# Editing a nanobody against a 4'-phosphopantetheinyl transferase

A phenylalanine on a helix is the landmark of this site, with a tryptophan on another helix nearby. The target is a 4'-phosphopantetheinyl transferase superfamily protein from Bacteroidales, possibly one domain of it, and the binder is a nanobody. All structures and outcomes here are computed, not measured.

Target: MLRINDNIETVSEDTLIAEMALLPQWRRQEALRYKHMTGRRESVMAFRLLQEMTGIRDLEFVIGEHGKPSIKGHPELHFNLSHCHCAVACAVDDAPVGVDIERVGRYKRFLAECTLSDDEFHHIHYSSPDTSVPRPSAETDLLFTVLWTKKEALIKLLGIGIGSAEHIRNVLADYDGKVLFDTVVDKSGRYVCTEARFLSCAKLLMFGKKQ

Starting nanobody: QVQLQESGGGLVQAGGSLRLSCAASGGTSSIKAMAWFRQAPGKAREFAAGIIISSGYTDYEDSVKGRFTISRDNAKNTMYLQMNSLKPEDTAVYYCAASADRLIGSLDLEVLFDYWGKGTQVTVSS

The two are predicted to dock like this:
Amino acid sequence: MLRINDNIETVSEDTLIAEMALLPQWRRQEALRYKHMTGRRESVMAFRLLQEMTGIRDLEFVIGEHGKPSIKGHPELHFNLSHCHCAVACAVDDAPVGVDIERVGRYKRFLAECTLSDDEFHHIHYSSPDTSVPRPSAETDLLFTVLWTKKEALIKLLGIGIGSAEHIRNVLADYDGKVLFDTVVDKSGRYVCTEARFLSCAKLLMFGKKQ
Amino acid sequence: QVQLQESGGGLVQAGGSLRLSCAASGGTSSIKAMAWFRQAPGKAREFAAGIIISSGYTDYEDSVKGRFTISRDNAKNTMYLQMNSLKPEDTAVYYCAASADRLIGSLDLEVLFDYWGKGTQVTVSS
């Protein structure tokens, strides 16, 4: 199950204090280390969303080899968190899950040149594989954000380090029948959120053998 | 392992020019992009200029656009930053950085770069 809270910018300081009182003490102390209200708000509201979705008030994390947290005492629960300036996202499931949420407006051609395959690069810049008709820049930005959230959600789903990410070449086609991407675009255009899941346990074993 | 060595830093008067060099060695065929970052005293390190090796595409931070020019000599595996019309605000440690063909993880340009030089000081006096 995926939930997005996209109203975090309107959370008042008084509301944030009330939400922090519902955190376990260790998490409240971590939240207080944020120097800026924006980061504190994102951190607190993401954790609160996880508490609400799981019904577990006293969550404790066990940190995996590549920094992916799991819930202590609940090995059957899989979760993933992501946040940006305007929103927080949480996914909870009985199987591995990855989620990424990103603000629209971060496209730079230099980034696309560094991170995209030729097919992906062409896809975001042109309206058809067989034509040189360029897309509007706002559409390129949105599509770049979609591809980026797919790549990040996939890395989180796999639980791999950045060094293994070179094998993630083309999220447009290479994962058909293996990974389900569920992409949500904010109706007012502020963000994109992508959830990634394996389509079956047999396909999870096939991905694991490549390690 | 890719190794990066900067040179050409120093003291210059406002309005003057400097040319920074970055020599790359070891495993350089895997490099996809190179860039210059800078860190002014008390500030975060920021992207200044970058070049994509295969296409020659260049990009610049707005504050240096028109004054700085990044270029590369493929035969020498050396990247250059020509800095003209220098201002006191350009005073910083300048770092050479290189990216392999495998960076994913953040929309922050700095995270794309795997290999870093030790930096060279540029000081612009008023």

Numbering runs sequentially along each chain, not by an antibody scheme. Every edit is to the nanobody, and each mutant is built on and compared with the incumbent, the best design so far.

## S55->L and S106->I

S55 in CDR2 grazes the target's E113, and the backbone of S106 in CDR3 hydrogen-bonds to the target's E152. What happens when both serines turn hydrophobic?

Result: The mutant comes out far behind in the prediction, with no reliable pose to explain why. Neither edit is kept.

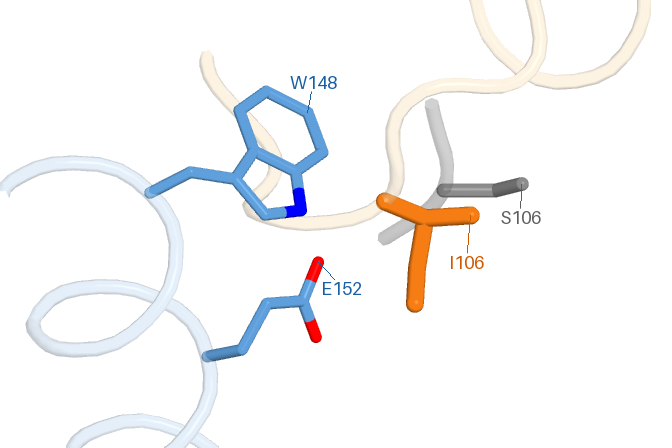
S106->I laid onto the earlier pose near the target's W148 and E152, with the old side chain gray, the new one orange and target residues blue. In every panel, a dashed line is a polar contact in that particular model; only those that persist from model to model count as bonds in the text.

## I51->L and S106->I

I51 in CDR2 lightly touches the target's F110. How does leucine here fare alongside the same edit to S106, the backbone partner of the target's E152?

Result: Predicted binding is greatly reduced, again without a trustworthy pose. The shared isoleucine is a suspect, perhaps crowding the loop, but it is never tested alone.

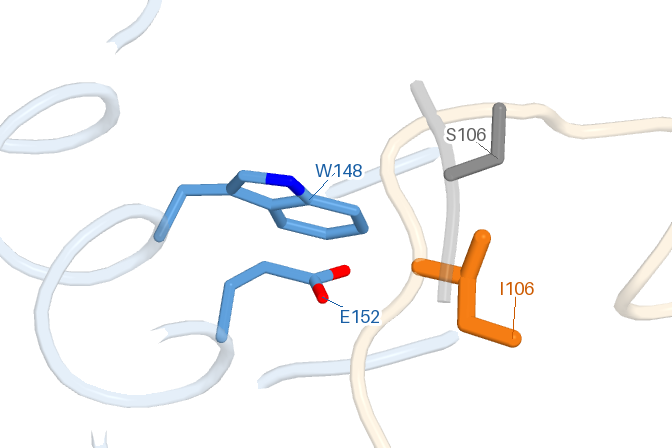
S106->I with the target's W148 and E152.

## R102->G and L109->S

In CDR3, R102 brushes the target's G163, while L109 rests against its F110 and L111. What does shrinking both do?

Result: The calculation strongly disfavors the pair and settles on no pose. Lost hydrophobic packing or a floppier loop could be responsible.

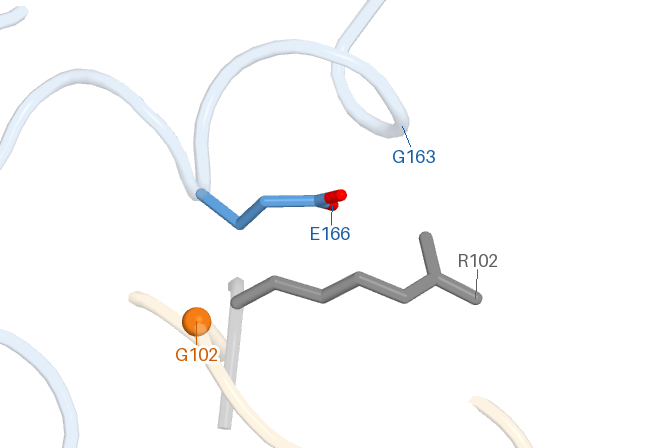
R102->G laid onto the earlier pose, with the target's G163 and E166.

## A33->L

A33 in CDR1 makes slight contact with the target's F110 and C114. How does a larger side chain fare?

Result: This edit is predicted to be very harmful, and no dependable pose emerges. The space may be too tight for leucine. The starting design remains the incumbent.

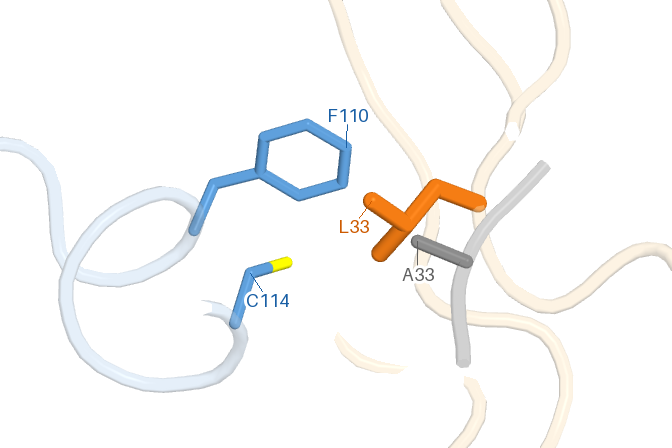
A33->L with the target's F110 and C114.

## L103->F and I104->S

In CDR3, L103 only grazes the target's T115, while I104 packs against its K151, I155, A165 and I168. What if the first grows and the second shrinks?

Result: The mutant comes out ahead in the prediction and becomes the incumbent. F103 lies against the target's T115, W148, K151, E152 and I155, while S104 just brushes W148 and I162. In CDR2, S55 gains a hydrogen bond to the target's E113, and Y57 now packs there too. The ring seems to take over the hydrophobic role of its neighbor, though the edits are not separated.

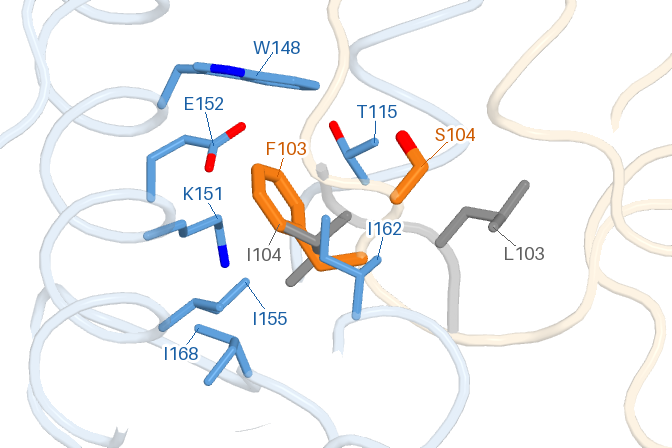
L103->F and I104->S with target residues including T115, W148, K151 and I155.

## S104->N and F113->L

S104 lightly touches the target's W148 and I162, and F113 in CDR3 sits against the target's F110. What do an amide and a leucine change?

Result: Predicted binding is reduced. N104 remains peripheral, L113 holds no steady contact, and S55 loses its hydrogen bond. Losing the ring-to-ring contact is a plausible cause, even though the nanobody's F47 and L109 gain packing on the target's F110.

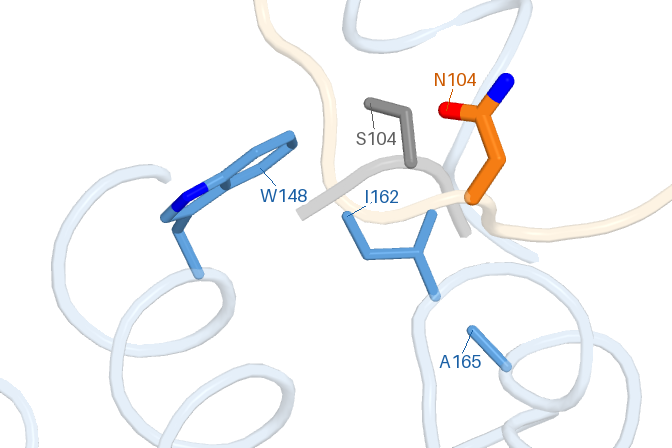
S104->N with the target's W148, I162 and A165.

## S106->D and D108->M

S106 now grazes the target's L111, W148 and E152, and D108 in CDR3 brushes its R106. What follows from relocating the negative charge?

Result: The calculation disfavors the pair. D106 makes a backbone hydrogen bond to the target's E152, M108 finds no lasting partner, and the nanobody's L107 loses its packing on the target's L111. Moving an acid away from an arginine and toward a glutamate may be electrostatically costly.

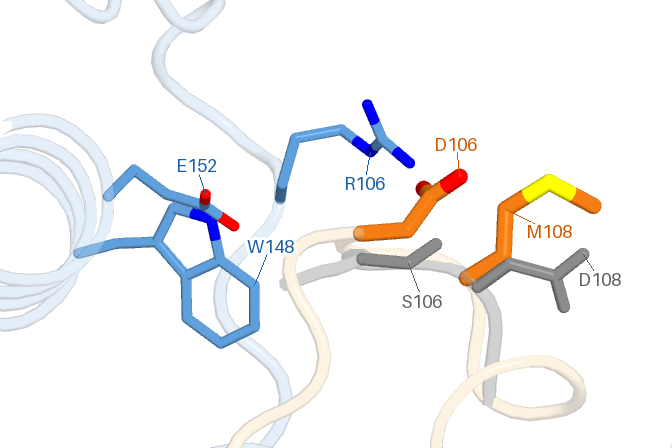
S106->D and D108->M with the target's R106, W148 and E152.

## L109->I and F113->L

L109 packs against the target's L111, and F113 against its F110. How do two aliphatic replacements compare?

Result: They come out behind in the prediction. I109 reaches both target residues, but L113 again loses steady contact. Two setbacks sharing F113->L suggest that the ring matters, without proving it.

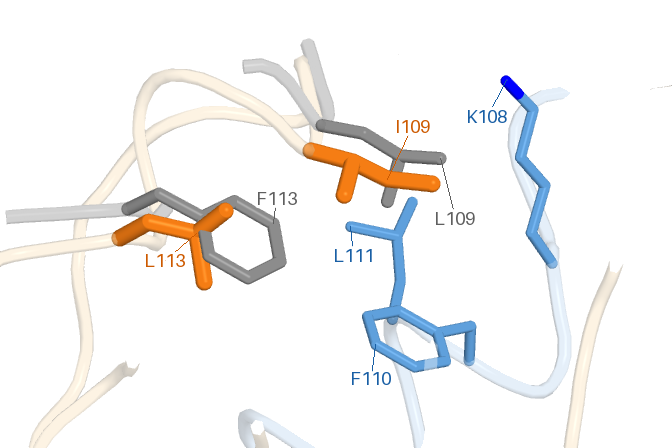
L109->I and F113->L with the target's K108, F110 and L111.

## I52->V

I52 in CDR2 lies against the target's F110 and E113. What does removing one carbon do?

Result: Predicted binding is improved, and this mutant is the new incumbent. V52 keeps both partners, while the nanobody's L112 shifts its packing from the target's L111 to F110. The smaller side chain may let the surfaces settle together, but the contacts give no clear explanation.

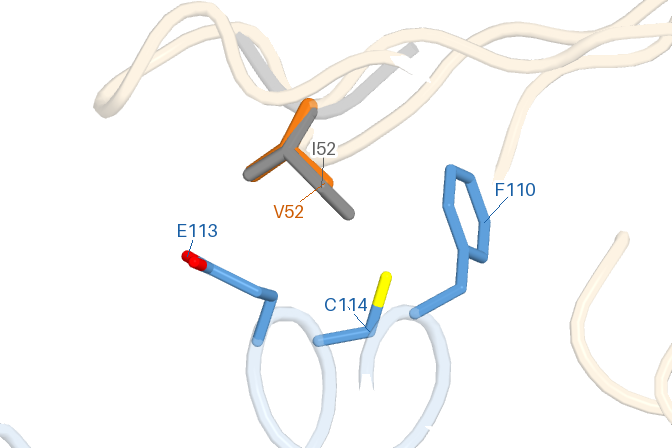
I52->V with the target's F110, E113 and C114.

## F103->I

F103 spans the target's T115, W148, K151, E152 and I155, and its backbone hydrogen-bonds to that of G163. How does a branched aliphatic side chain compare?

Result: The edit is predicted to be harmful. I103 packs against the target's K151, I155 and I168, giving up T115, W148, E152 and the backbone bond. A flat ring probably covers this surface better.

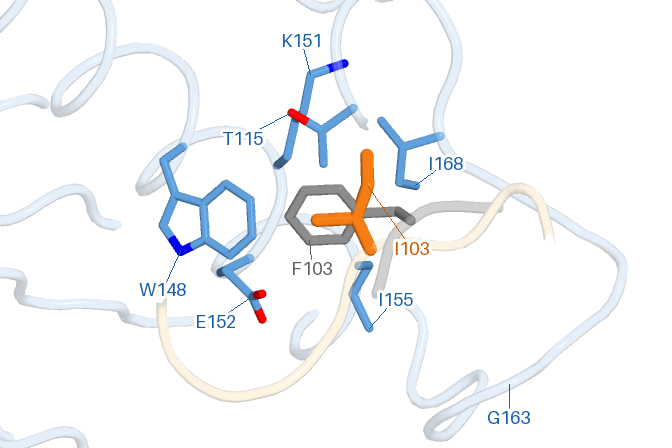
F103->I with target residues including T115, W148, K151 and I155.

## F103->W and L112->V

F103 covers the patch around the target's W148, and L112 in CDR3 rests on its F110 and C114. What about a larger ring with a shorter aliphatic residue?

Result: This mutant is disfavored by the calculation. W103 keeps the packing partners and hydrogen-bonds to the target's E152, though the G163 backbone bond is gone. V112 only grazes the target's L111. Valine's short reach may be the cost, so tryptophan is not ruled out.

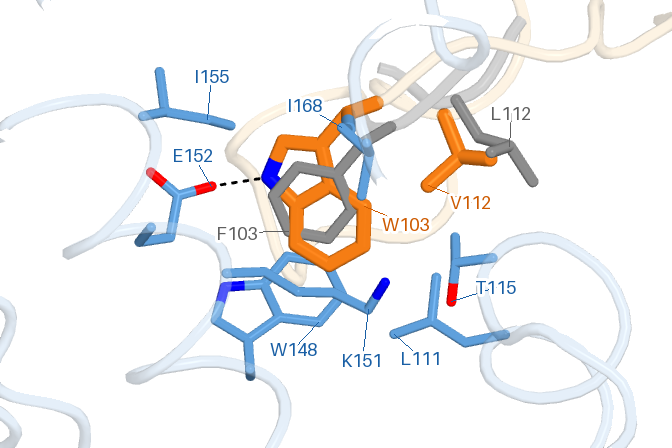
F103->W and L112->V with target residues including L111, W148 and E152.

## Y57->Q and G105->K

Y57 lies across the target's R109, F110 and E113, while G105 in CDR3 brushes its W148, E152 and I162. How do two long polar side chains fare?

Result: The mutant falls far behind in the prediction. Q57 hydrogen-bonds to the target's R109 but leaves F110, and K105 packs against the target's E152 without a salt bridge. The nanobody's L112 also slips off F110. Lost aromatic packing or crowding at the former glycine could explain the drop.

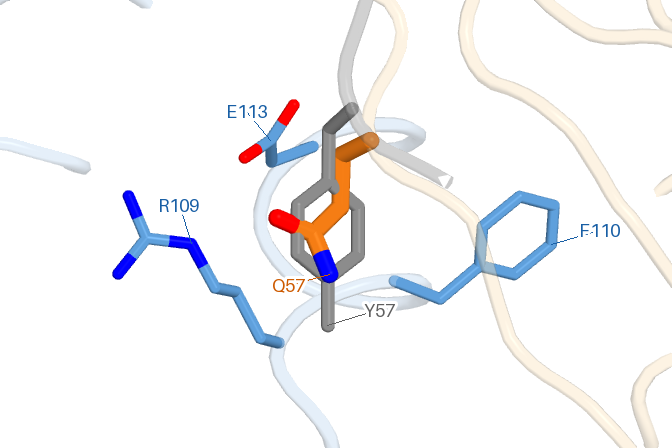
Y57->Q with the target's R109, F110 and E113.

## S106->G and L107->M

S106 lightly touches the target's L111, W148 and E152, and L107 in CDR3 nestles among its R106, L111, F144 and W148. What does more flexibility bring?

Result: Predicted binding is essentially unchanged, so the incumbent stays. G106 keeps the light contacts, and M107 adds the target's E102. Methionine appears to be an adequate hydrophobic substitute.

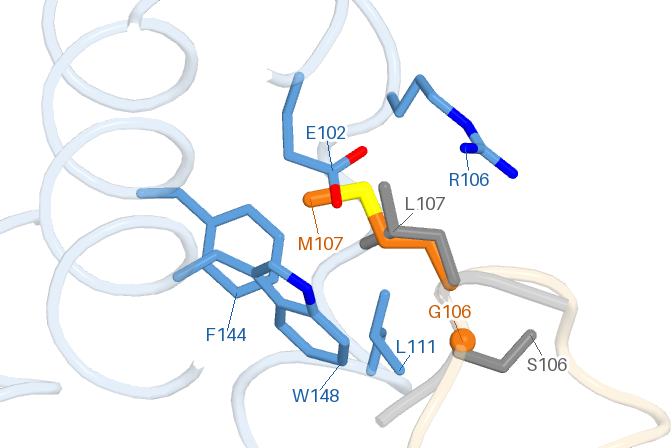
L107->M and S106->G with the target's E102, R106, L111, F144 and W148.

## D101->L

D101 in CDR3 forms a salt bridge with the target's R169. What happens with an uncharged side chain?

Result: The calculation disfavors it. L101 packs against the target's C114, but the nanobody's K32 loses its packing there and S55 loses its hydrogen bond. The new contact apparently cannot repay the missing salt bridge and these losses.

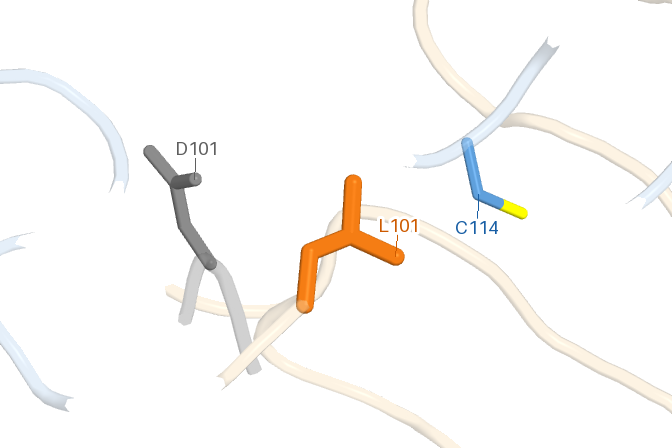
L101 of D101->L with the target's C114, the old binder laid onto the new pose.

## S54->K and L107->F

S54 in CDR2 has no steady partner, and L107 sits among the target's R106, L111, F144 and W148. What do a positive charge and a ring do?

Result: The pair is predicted to be helpful and gives the new incumbent. K54 forms a salt bridge with the target's D118, while F107 keeps the leucine's partners and adds E102. Methionine also reached E102, in a mutant with no predicted gain, so aromatic fit, the salt bridge or both are likelier reasons.

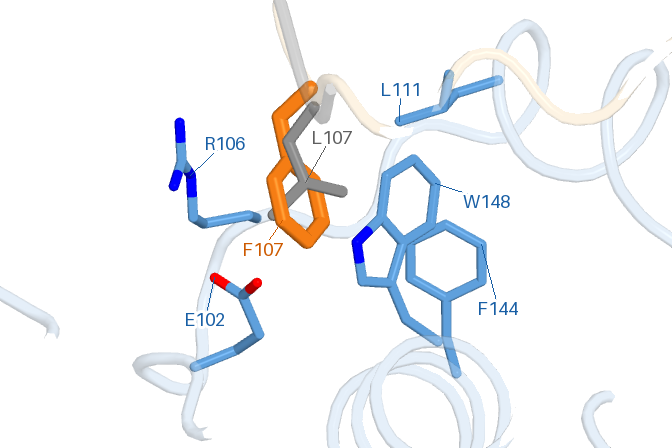
L107->F with the target's E102, R106, L111, F144 and W148.

## A33->L and S106->G

A33 now packs against the target's F110, and S106 grazes its L111 and W148. How does this incumbent respond to enlarging one and trimming the other?

Result: Predicted binding is sharply reduced. L33 touches the target's F110 and C114, and G106 stays in light contact, but the nanobody's S55 and Y57 lose their hold on the target's E113. Leucine may be wedging CDR2 away.

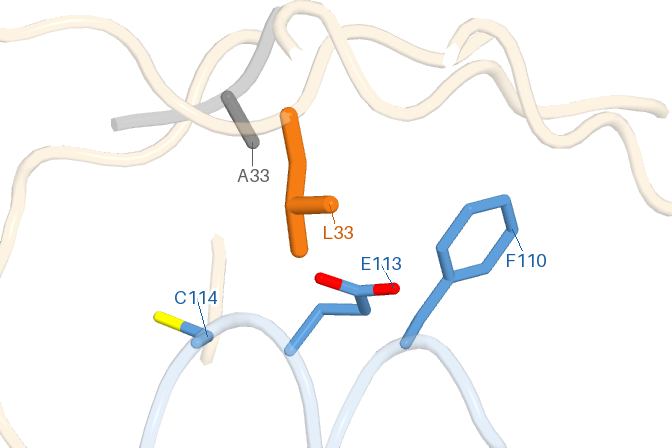
A33->L with the target's F110, E113 and C114.

## A33->L with S106 retained

A33 rests on the target's F110. What does the leucine do alone in this background?

Result: It is strongly disfavored by the calculation. L33 still packs against F110, but S55 loses its hydrogen bond and L112 loses its packing on F110. Leucine alone suffices for a large predicted loss, consistent with a cramped position.

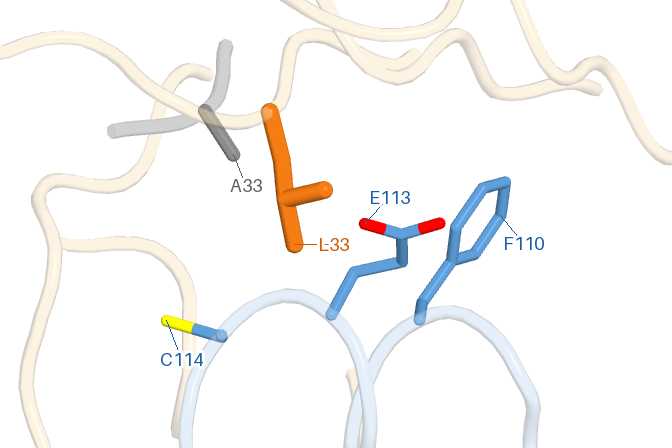
A33->L alone, with the target's F110, E113 and C114.

## What this target wants

The best design carries I52->V, S54->K, L103->F, I104->S and L107->F. It comes out far ahead of the start in the prediction, with a confidently modelled interface.

Final nanobody: QVQLQESGGGLVQAGGSLRLSCAASGGTSSIKAMAWFRQAPGKAREFAAGIVIKSGYTDYEDSVKGRFTISRDNAKNTMYLQMNSLKPEDTAVYYCAASADRFSGSFDLEVLFDYWGKGTQVTVSS

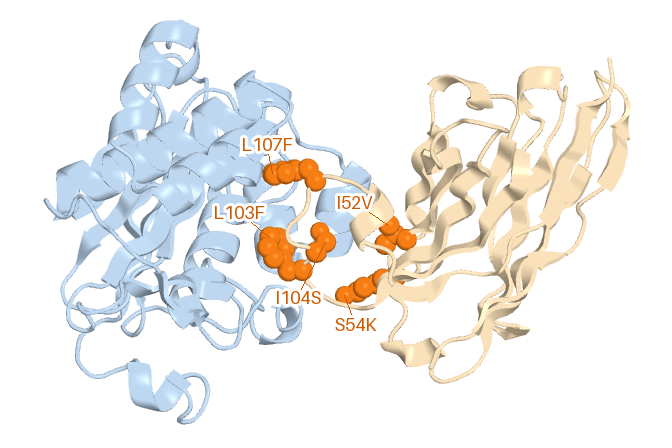
The final complex, with the target pale blue, the nanobody pale orange and side chains that differ from the start as orange spheres.

The predictions favor a close hydrophobic collar around the target's F110: small side chains at nanobody positions 33 and 52, rings at 57 and 113, and leucine at 112. Around the target's W148, they favor phenylalanine at nanobody positions 103 and 107, with L109 covering the target's L111 and small residues at 104 to 106. At the polar edges, the favored design pairs K54 with the target's D118 and S55 with its E113, and retains D101.

The clearest edits to avoid, on these predictions, are leucine at 33 or 101 and isoleucine at 103. Isoleucine or aspartate at 106, lysine at 105, shrinking 109 or 112, and removing the rings at 57 or 113 also look unfavorable, though that evidence comes only from paired edits.